# Tuning a nanobody against a putative acyl carrier protein

The target was a putative acyl carrier protein from Actinomycetes.

Target sequence: MEDRIIAIVLAHTSLGAAGTVLGNDTDLWAAGMSSVHSVNVMMAVEDEFDIEFPEELLTRATFTSVASIAAAVRSQSADVAMASA

Starting nanobody, numbered sequentially rather than by an antibody scheme: QVQLQESGGGLVQAGGSLRLSCAASGRTLRYYVIGWFRQAPGKEREFVAAISWSGGSTKYVDSVKGRFTISRDNSKNTVYLEMNSLKPEDTAVYYCGAGAAIVFPDFSDDDADYWGQGTQVTVSS

Folding the sequences together gives this model.
């Protein structure tokens, strides 16, 4: 999961072009991700994992790191999958 | 990408009322806060009001509090600015702008990524 989120961040932000090494805990805002890029990351994560984040998860805190994005995805993927079953 | 279209501007007498509409389109609208800004001749564009797309959280500049109300209609993807007790100093071109949801409540003109074309509001004394 985390590797797929890293690929999304590198594809939709300037961090990949800057040669930034992304770990799961790298602070994406401190590394230079802009608010504009965060929308692209949000959208790509929802498409990749077939989820819809509730508004309370569309926050700066959720998109601070790959690890925090992954935690949010896990909270929605399990709930959505169980609810649909 | 977000597309914004303002309407509802016009000429009104001081003390009058006007309602502006900002029609939004795009498949990603829920990721954005929508706000109103205004620019009078010879001045910089200033923040007026903003609303979160999904939650109805609002913010106003102090000079319009109690007179202006921002609202939204999700069935029409439209944000409204109801302007009451209008004053000549409210005369400006009014723009709607959209920025990433995460910037709210600190939404400023530097944070808006998408803009409408503007609608003129003229308040005569």
């Amino acid at each position: 999961m985390e590797d797929r989120i890293i690929a999304i961040v590198l594809a939709h932000t300037s961090l990949g072009a800057a040669g930034t090494v992304l770990g799961n805990d790298t602070d994406l805002w401190a590394a230079g991700m802009s608010s504009v890029h965060s929308v692209n990351v949000m959208m790509a994560v929802e498409d990749e994992f077939d989820i819809e984040f509730p508004e309370e998860l569309l926050t700066r805190a959720t998109f601070t790191s790959v690890a925090s994005i992954a935690a949010a995805v896990r909270s929605q993927s399990a709930d959505v999958a169980m609810a649909s079953a | 990408q977000v597309q914004l279209q303002e309407s509802g501007g016009g000429l009104v007498q001081a003390g009058g009322s006007l309602r502006l509409s900002c029609a939004a389109s795009g498949r990603t609208l829920r990721y954005y806060v929508i706000g109103w800004f205004r620019q009078a001749p010879g001045k910089e564009r200033e923040f007026v009001a903003a609303i979160s797309w999904s939650g109805g959280s609002t913010k106003y500049v102090d000079s319009v509090k109690g007179r202006f109300t921002i609202s939204r209609d999700n069935s029409k993807n439209t944000v409204y600015l109801e302007m009451n007790s209008l004053k000549p100093e409210d005369t400006a071109v009014y723009y709607c702008g959209a920025g990433a949801a995460i910037v709210f409540p600190d939404f400023s003109d530097d944070d808006a990524d998408y803009w409408g074309q503007g609608t003129q509001v003229t308040v005569s004394s």

Every structure and binding outcome here was predicted, with no affinity measurements behind it.

## 1. A101→I

Following A101→I in the binder's CDR3, predicted binding to the target was enhanced. Alanine had made no steady contact, whereas isoleucine reached target residues M42, E55 and L58. The added nonpolar contact probably outweighed two losses in CDR1: binder R27 left target M43, and binder R30 lost its salt bridge to target E52. This mutant became the working design.

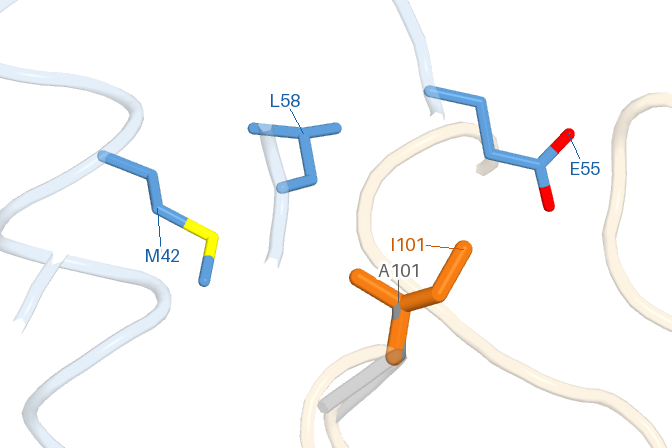
A101→I, with the old side chain in gray, the new one in orange, and target M42, E55 and L58 in blue. In every panel, a dashed line is a polar contact in that particular model; the text goes by what most predictions agree on, which may be fewer bonds.

## 2. V103→Y

The V103→Y mutant was expected to bind about as well as the working design. In CDR3, valine had only grazed target S35, while tyrosine packed against it and formed a hydrogen bond. Other polar contacts appeared, but binder I102 lost its own contact with S35, so gains and losses may have cancelled. Valine stayed.

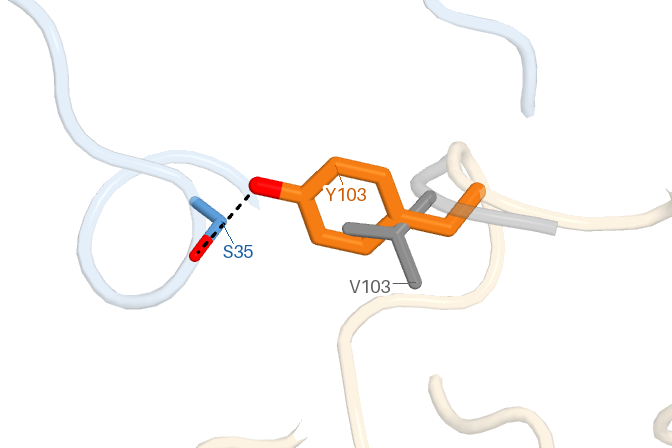
V103→Y beside target S35.

## 3. R30→N

The predicted verdict on R30→N in CDR1 was worse binding. Arginine had formed a salt bridge with target E46, rested against E52 and hydrogen-bonded to the backbone of F53. Asparagine merely brushed target L58, and binder I101 also slipped off target E55. This acidic patch seemed to suit a long, positively charged side chain, and arginine was kept.

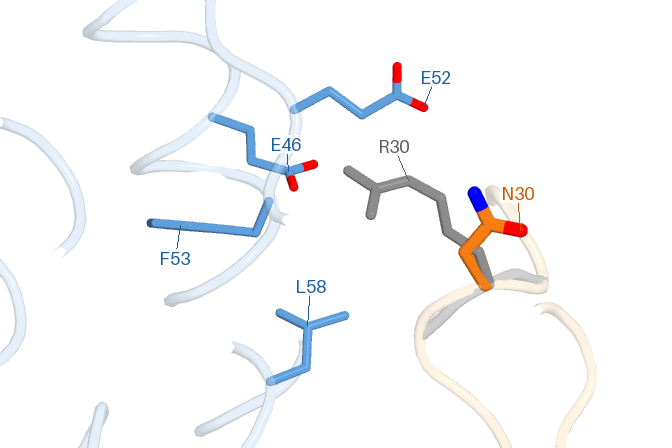
R30→N with target E46, E52, F53 and L58.

## 4. S52→T

Swapping in S52→T gave a stronger predicted binder. This CDR2 residue kept its hydrogen bond to target E55 and now packed against the glutamate too. Threonine is serine with an extra methyl group, which plausibly added contact without sacrificing the hydroxyl. T52 joined the working design.

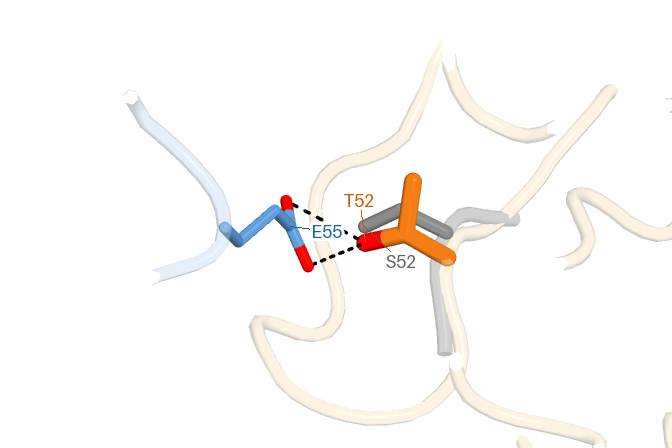
S52→T next to target E55.

## 5. A100→Q + V103→N

Following A100→Q + V103→N in CDR3, computed binding was reduced. Glutamine extended alanine's contact with target S35 to V36 and V39, while asparagine lost valine's faint touch on S35. Pressing a polar amide against two valines may have been costly, but the effects of the two mutations could not be separated. Neither was kept.

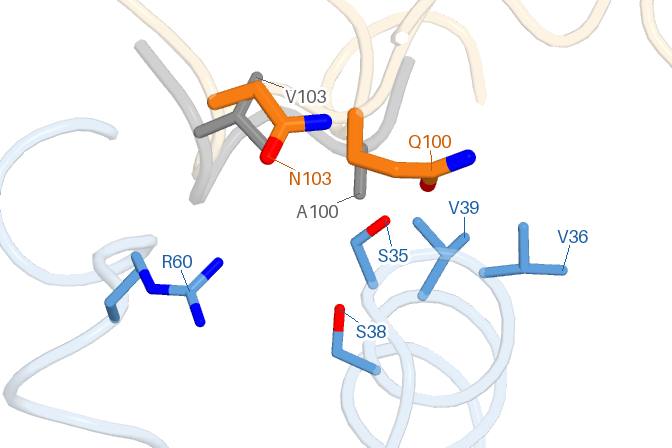
A100→Q + V103→N with target S35, V36, S38, V39 and R60.

## 6. A100→G + D111→L

The A100→G + D111→L mutant was predicted to bind less tightly than the working design. Glycine traded alanine's packing against target S35 for glancing contacts with S35 and V39. Farther along CDR3, position 111 hardly reached S35 as either aspartate or leucine. The contacts pointed toward the glycine as the cause, and both mutations were dropped.

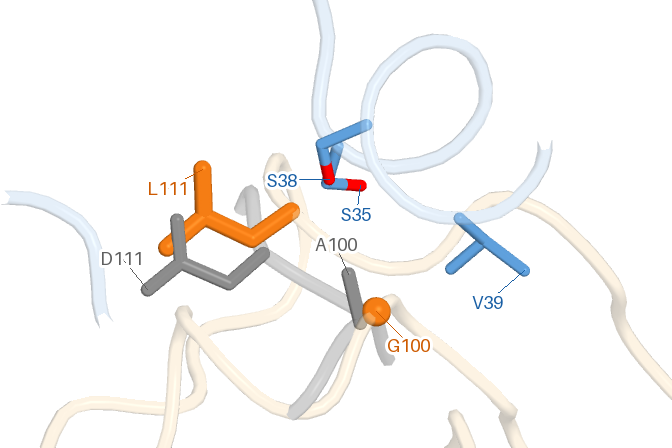
A100→G + D111→L near target S35, S38 and V39.

## 7. A100→G

For A100→G alone, the computed verdict was again worse binding. The same packing against target S35 disappeared, showing that glycine could do harm without the leucine. Alanine's methyl group probably fitted snugly against the target helix, and glycine may also have loosened the loop. Alanine remained.

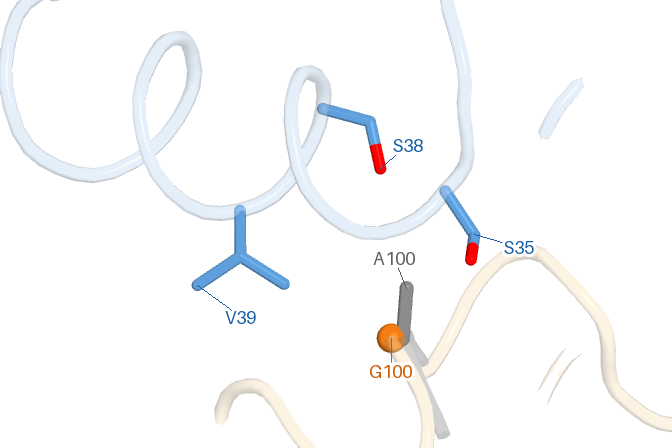
A100→G with target S35, S38 and V39.

## 8. Y31→F

Swapping in Y31→F left predicted binding about equally good. This CDR1 ring still lay against target V39, M42, M43 and E46, and now met L58 as well. Removing the hydroxyl cost a hydrogen bond to E46, and binder R30 lost its bond to the backbone of target F53. The position apparently depended more on nonpolar packing than on the hydroxyl. The working design kept tyrosine.

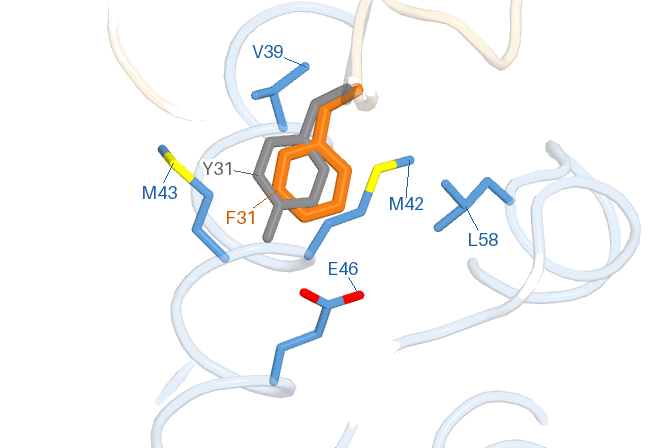
Y31→F among target V39, M42, M43, E46 and L58.

## 9. Y32→F + I101→W

Following Y32→F + I101→W, predicted binding was greatly reduced. Binder Y32 in CDR1 had rested on target V39, and I101 on target M42, E55 and L58. The mutant could not be placed reliably on the target, so there were no new contacts to interpret. Tryptophan may have been too bulky for isoleucine's space, although the lost hydroxyl at position 32 could also have mattered. Both were discarded.

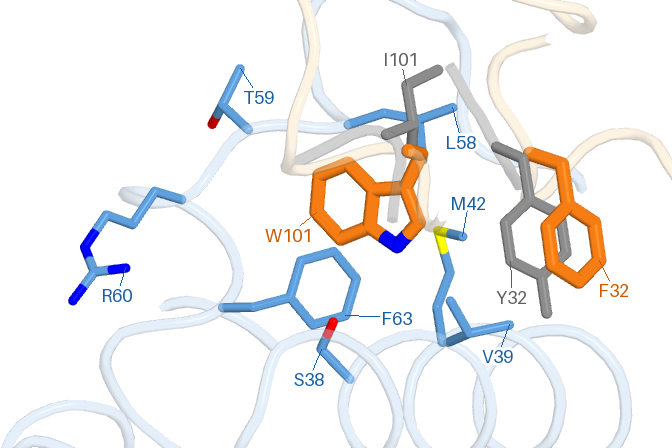
Y32→F + I101→W with target residues including V39, M42 and L58.

## 10. I102→W

The I102→W mutant was expected to bind more weakly than the working design. Tryptophan retained all of this CDR3 isoleucine's target partners, W29, S35, M42, T59 and R60, and added a hydrogen bond to S38. However, binder A100 came away from target S35, and binder I101 from target M42. The large ring seemed to fit at its neighbors' expense, and isoleucine stayed.

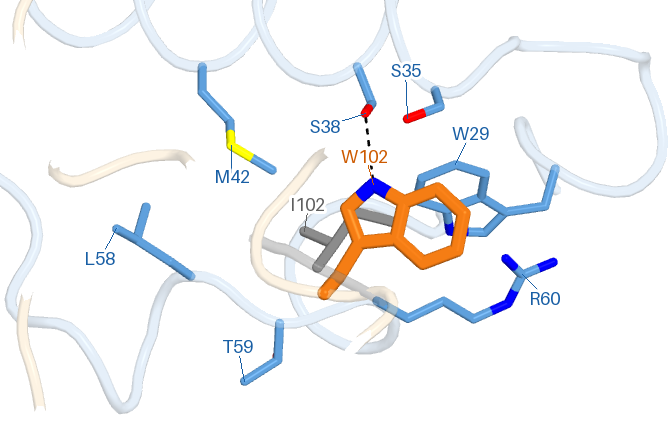
I102→W with target residues including W29, S35, S38, M42, T59 and R60.

## 11. Y31→S + V103→A

The predicted verdict on Y31→S + V103→A was far worse binding. Serine only skimmed target V39, M42 and M43 and lost E46 altogether, while alanine gave up a marginal contact with target S35. Leaving the hydrophobic helix face poorly covered was the likelier cause, though neither mutation was tried alone. The pair was set aside.

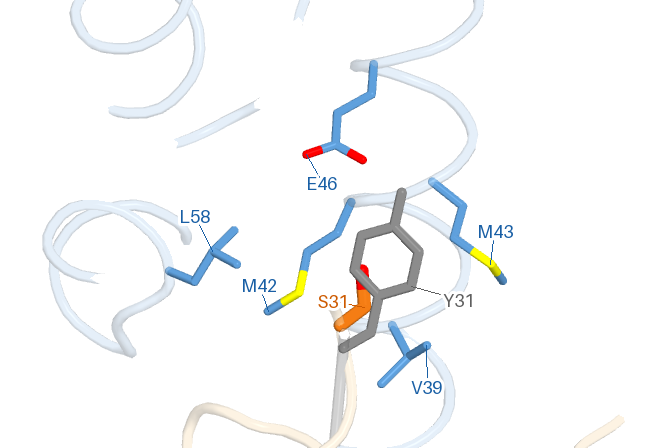
Y31→S facing target V39, M42, M43, E46 and L58.

## 12. Y114→F

Swapping in Y114→F made little difference to modelled binding. Neither ring at this CDR3 position made steady contact with the target, so the hydroxyl presumably had little to contribute. Tyrosine was retained.

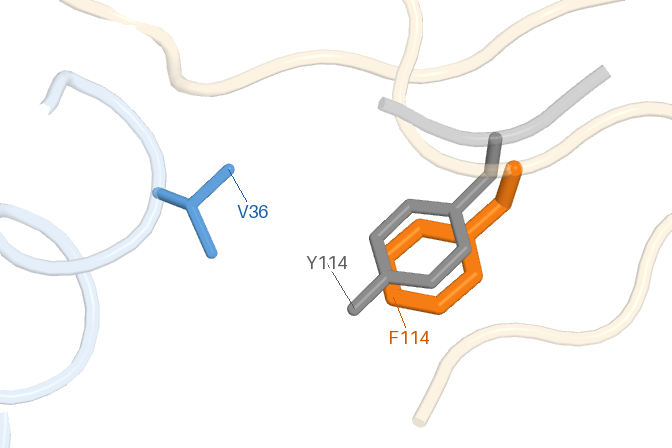
Y114→F shown with target V36.

## 13. Y31→L + G55→S

Following Y31→L + G55→S, predicted binding was enhanced. Leucine kept tyrosine's packing against target V39, M42 and M43, giving up E46 and gaining L58, so its partners were now all hydrophobic. In CDR2, serine preserved glycine's backbone hydrogen bond to target E55 and added another through its side chain.

Meanwhile, binder R30 regained its salt bridge to target E52 and lost its bond to the backbone of F53. Either mutation, or both, could have accounted for the improvement, and they entered the working design together.

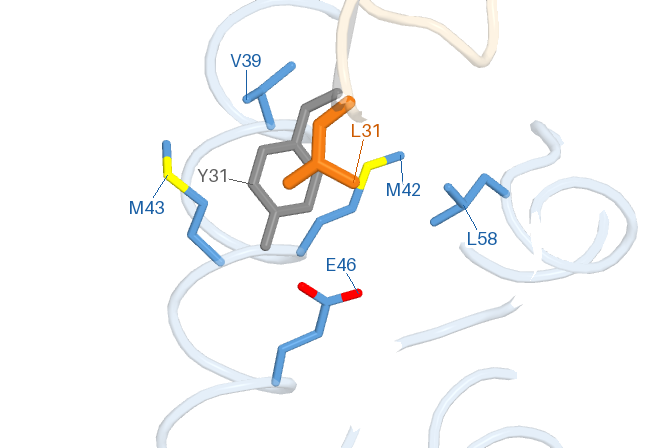
Y31→L with target V39, M42, M43, E46 and L58.

## 14. S55→G + I102→T

The S55→G + I102→T mutant was predicted to hold the target less firmly than the working design. Returning to glycine removed the side-chain hydrogen bond to target E55. Threonine, smaller and more polar than isoleucine, kept target M42, T59 and R60 but lost W29 and S35. Both losses were plausible causes, and the working design kept S55 and I102.

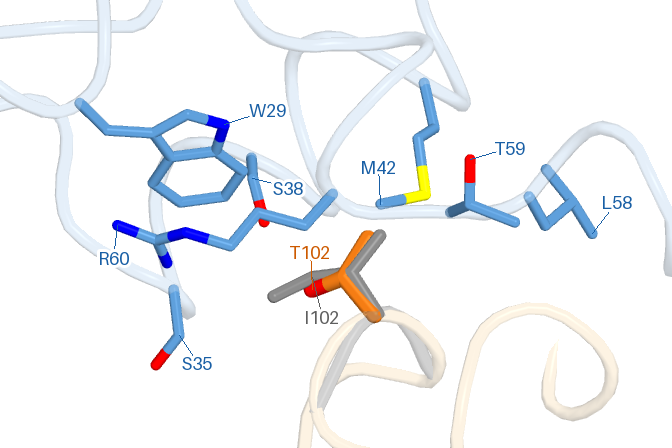
I102→T with target residues including W29, S35, M42, T59 and R60.

## 15. D113→S

For D113→S in CDR3, the computed verdict was roughly steady binding. Aspartate had leaned on target V36, which serine scarcely reached. A carboxylate has little to offer a valine, so that contact was probably worth little. The mutation was not carried forward.

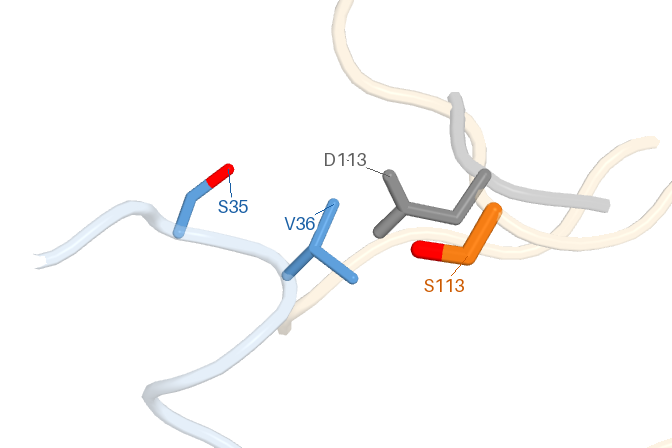
D113→S near target S35 and V36.

## 16. T28→S

Swapping in T28→S gave a binder predicted to be about as good as the working design. Both residues packed against target M43 from CDR1, suggesting that threonine's methyl group was dispensable here. The working design stayed as it was.

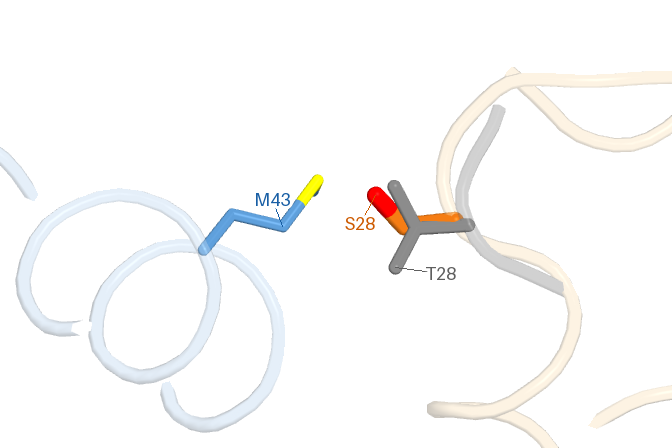
T28→S beside target M43.

## The final design

The best design was the one reached in step 13, carrying Y31→L + S52→T + G55→S + A101→I. It was predicted to bind far better than the starting nanobody, with moderate confidence in the modelled interface.

Final sequence: QVQLQESGGGLVQAGGSLRLSCAASGRTLRLYVIGWFRQAPGKEREFVAAITWSSGSTKYVDSVKGRFTISRDNSKNTVYLEMNSLKPEDTAVYYCGAGAIIVFPDFSDDDADYWGQGTQVTVSS

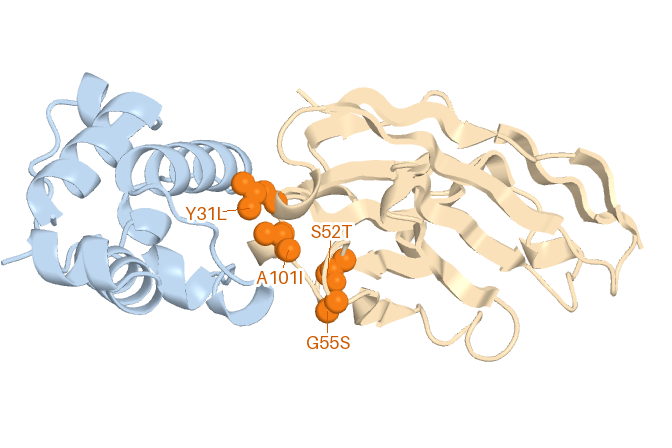
The final complex, with the target in pale blue, the binder in pale orange, and side chains that differ from the start as orange spheres.

## What this target wants from a binder

The predictions favored medium-sized aliphatic side chains around target M42. Binder L31 covered that residue along with V39, M43 and L58, I101 bridged it to L58 and E55, and I102 extended the contact to W29, S35, T59 and R60. Position 31 also accepted an aromatic ring. At the side of this patch, alanine was the best residue tried at binder position 100, against target S35.

Around that center, the predictions favored partners for the target's acidic residues. Binder R30 supplied the length and positive charge to pair with target E46 and E52. Small hydroxyl-bearing residues, T52 and S55, hydrogen-bonded to target E55, although the benefit of S55 was never separated from that of L31.

The clearest things to avoid were asparagine at binder position 30, glycine at 100 and tryptophan at 102. Serine at 31, glutamine at 100, tryptophan at 101 and threonine at 102 were also suspect, but each was tried only alongside another mutation. Single mutations at 28, 103, 113 and 114 changed little. Extra contacts did not guarantee better predicted binding, and seemed to help most when the side chain matched the local chemistry without displacing its immediate neighbors.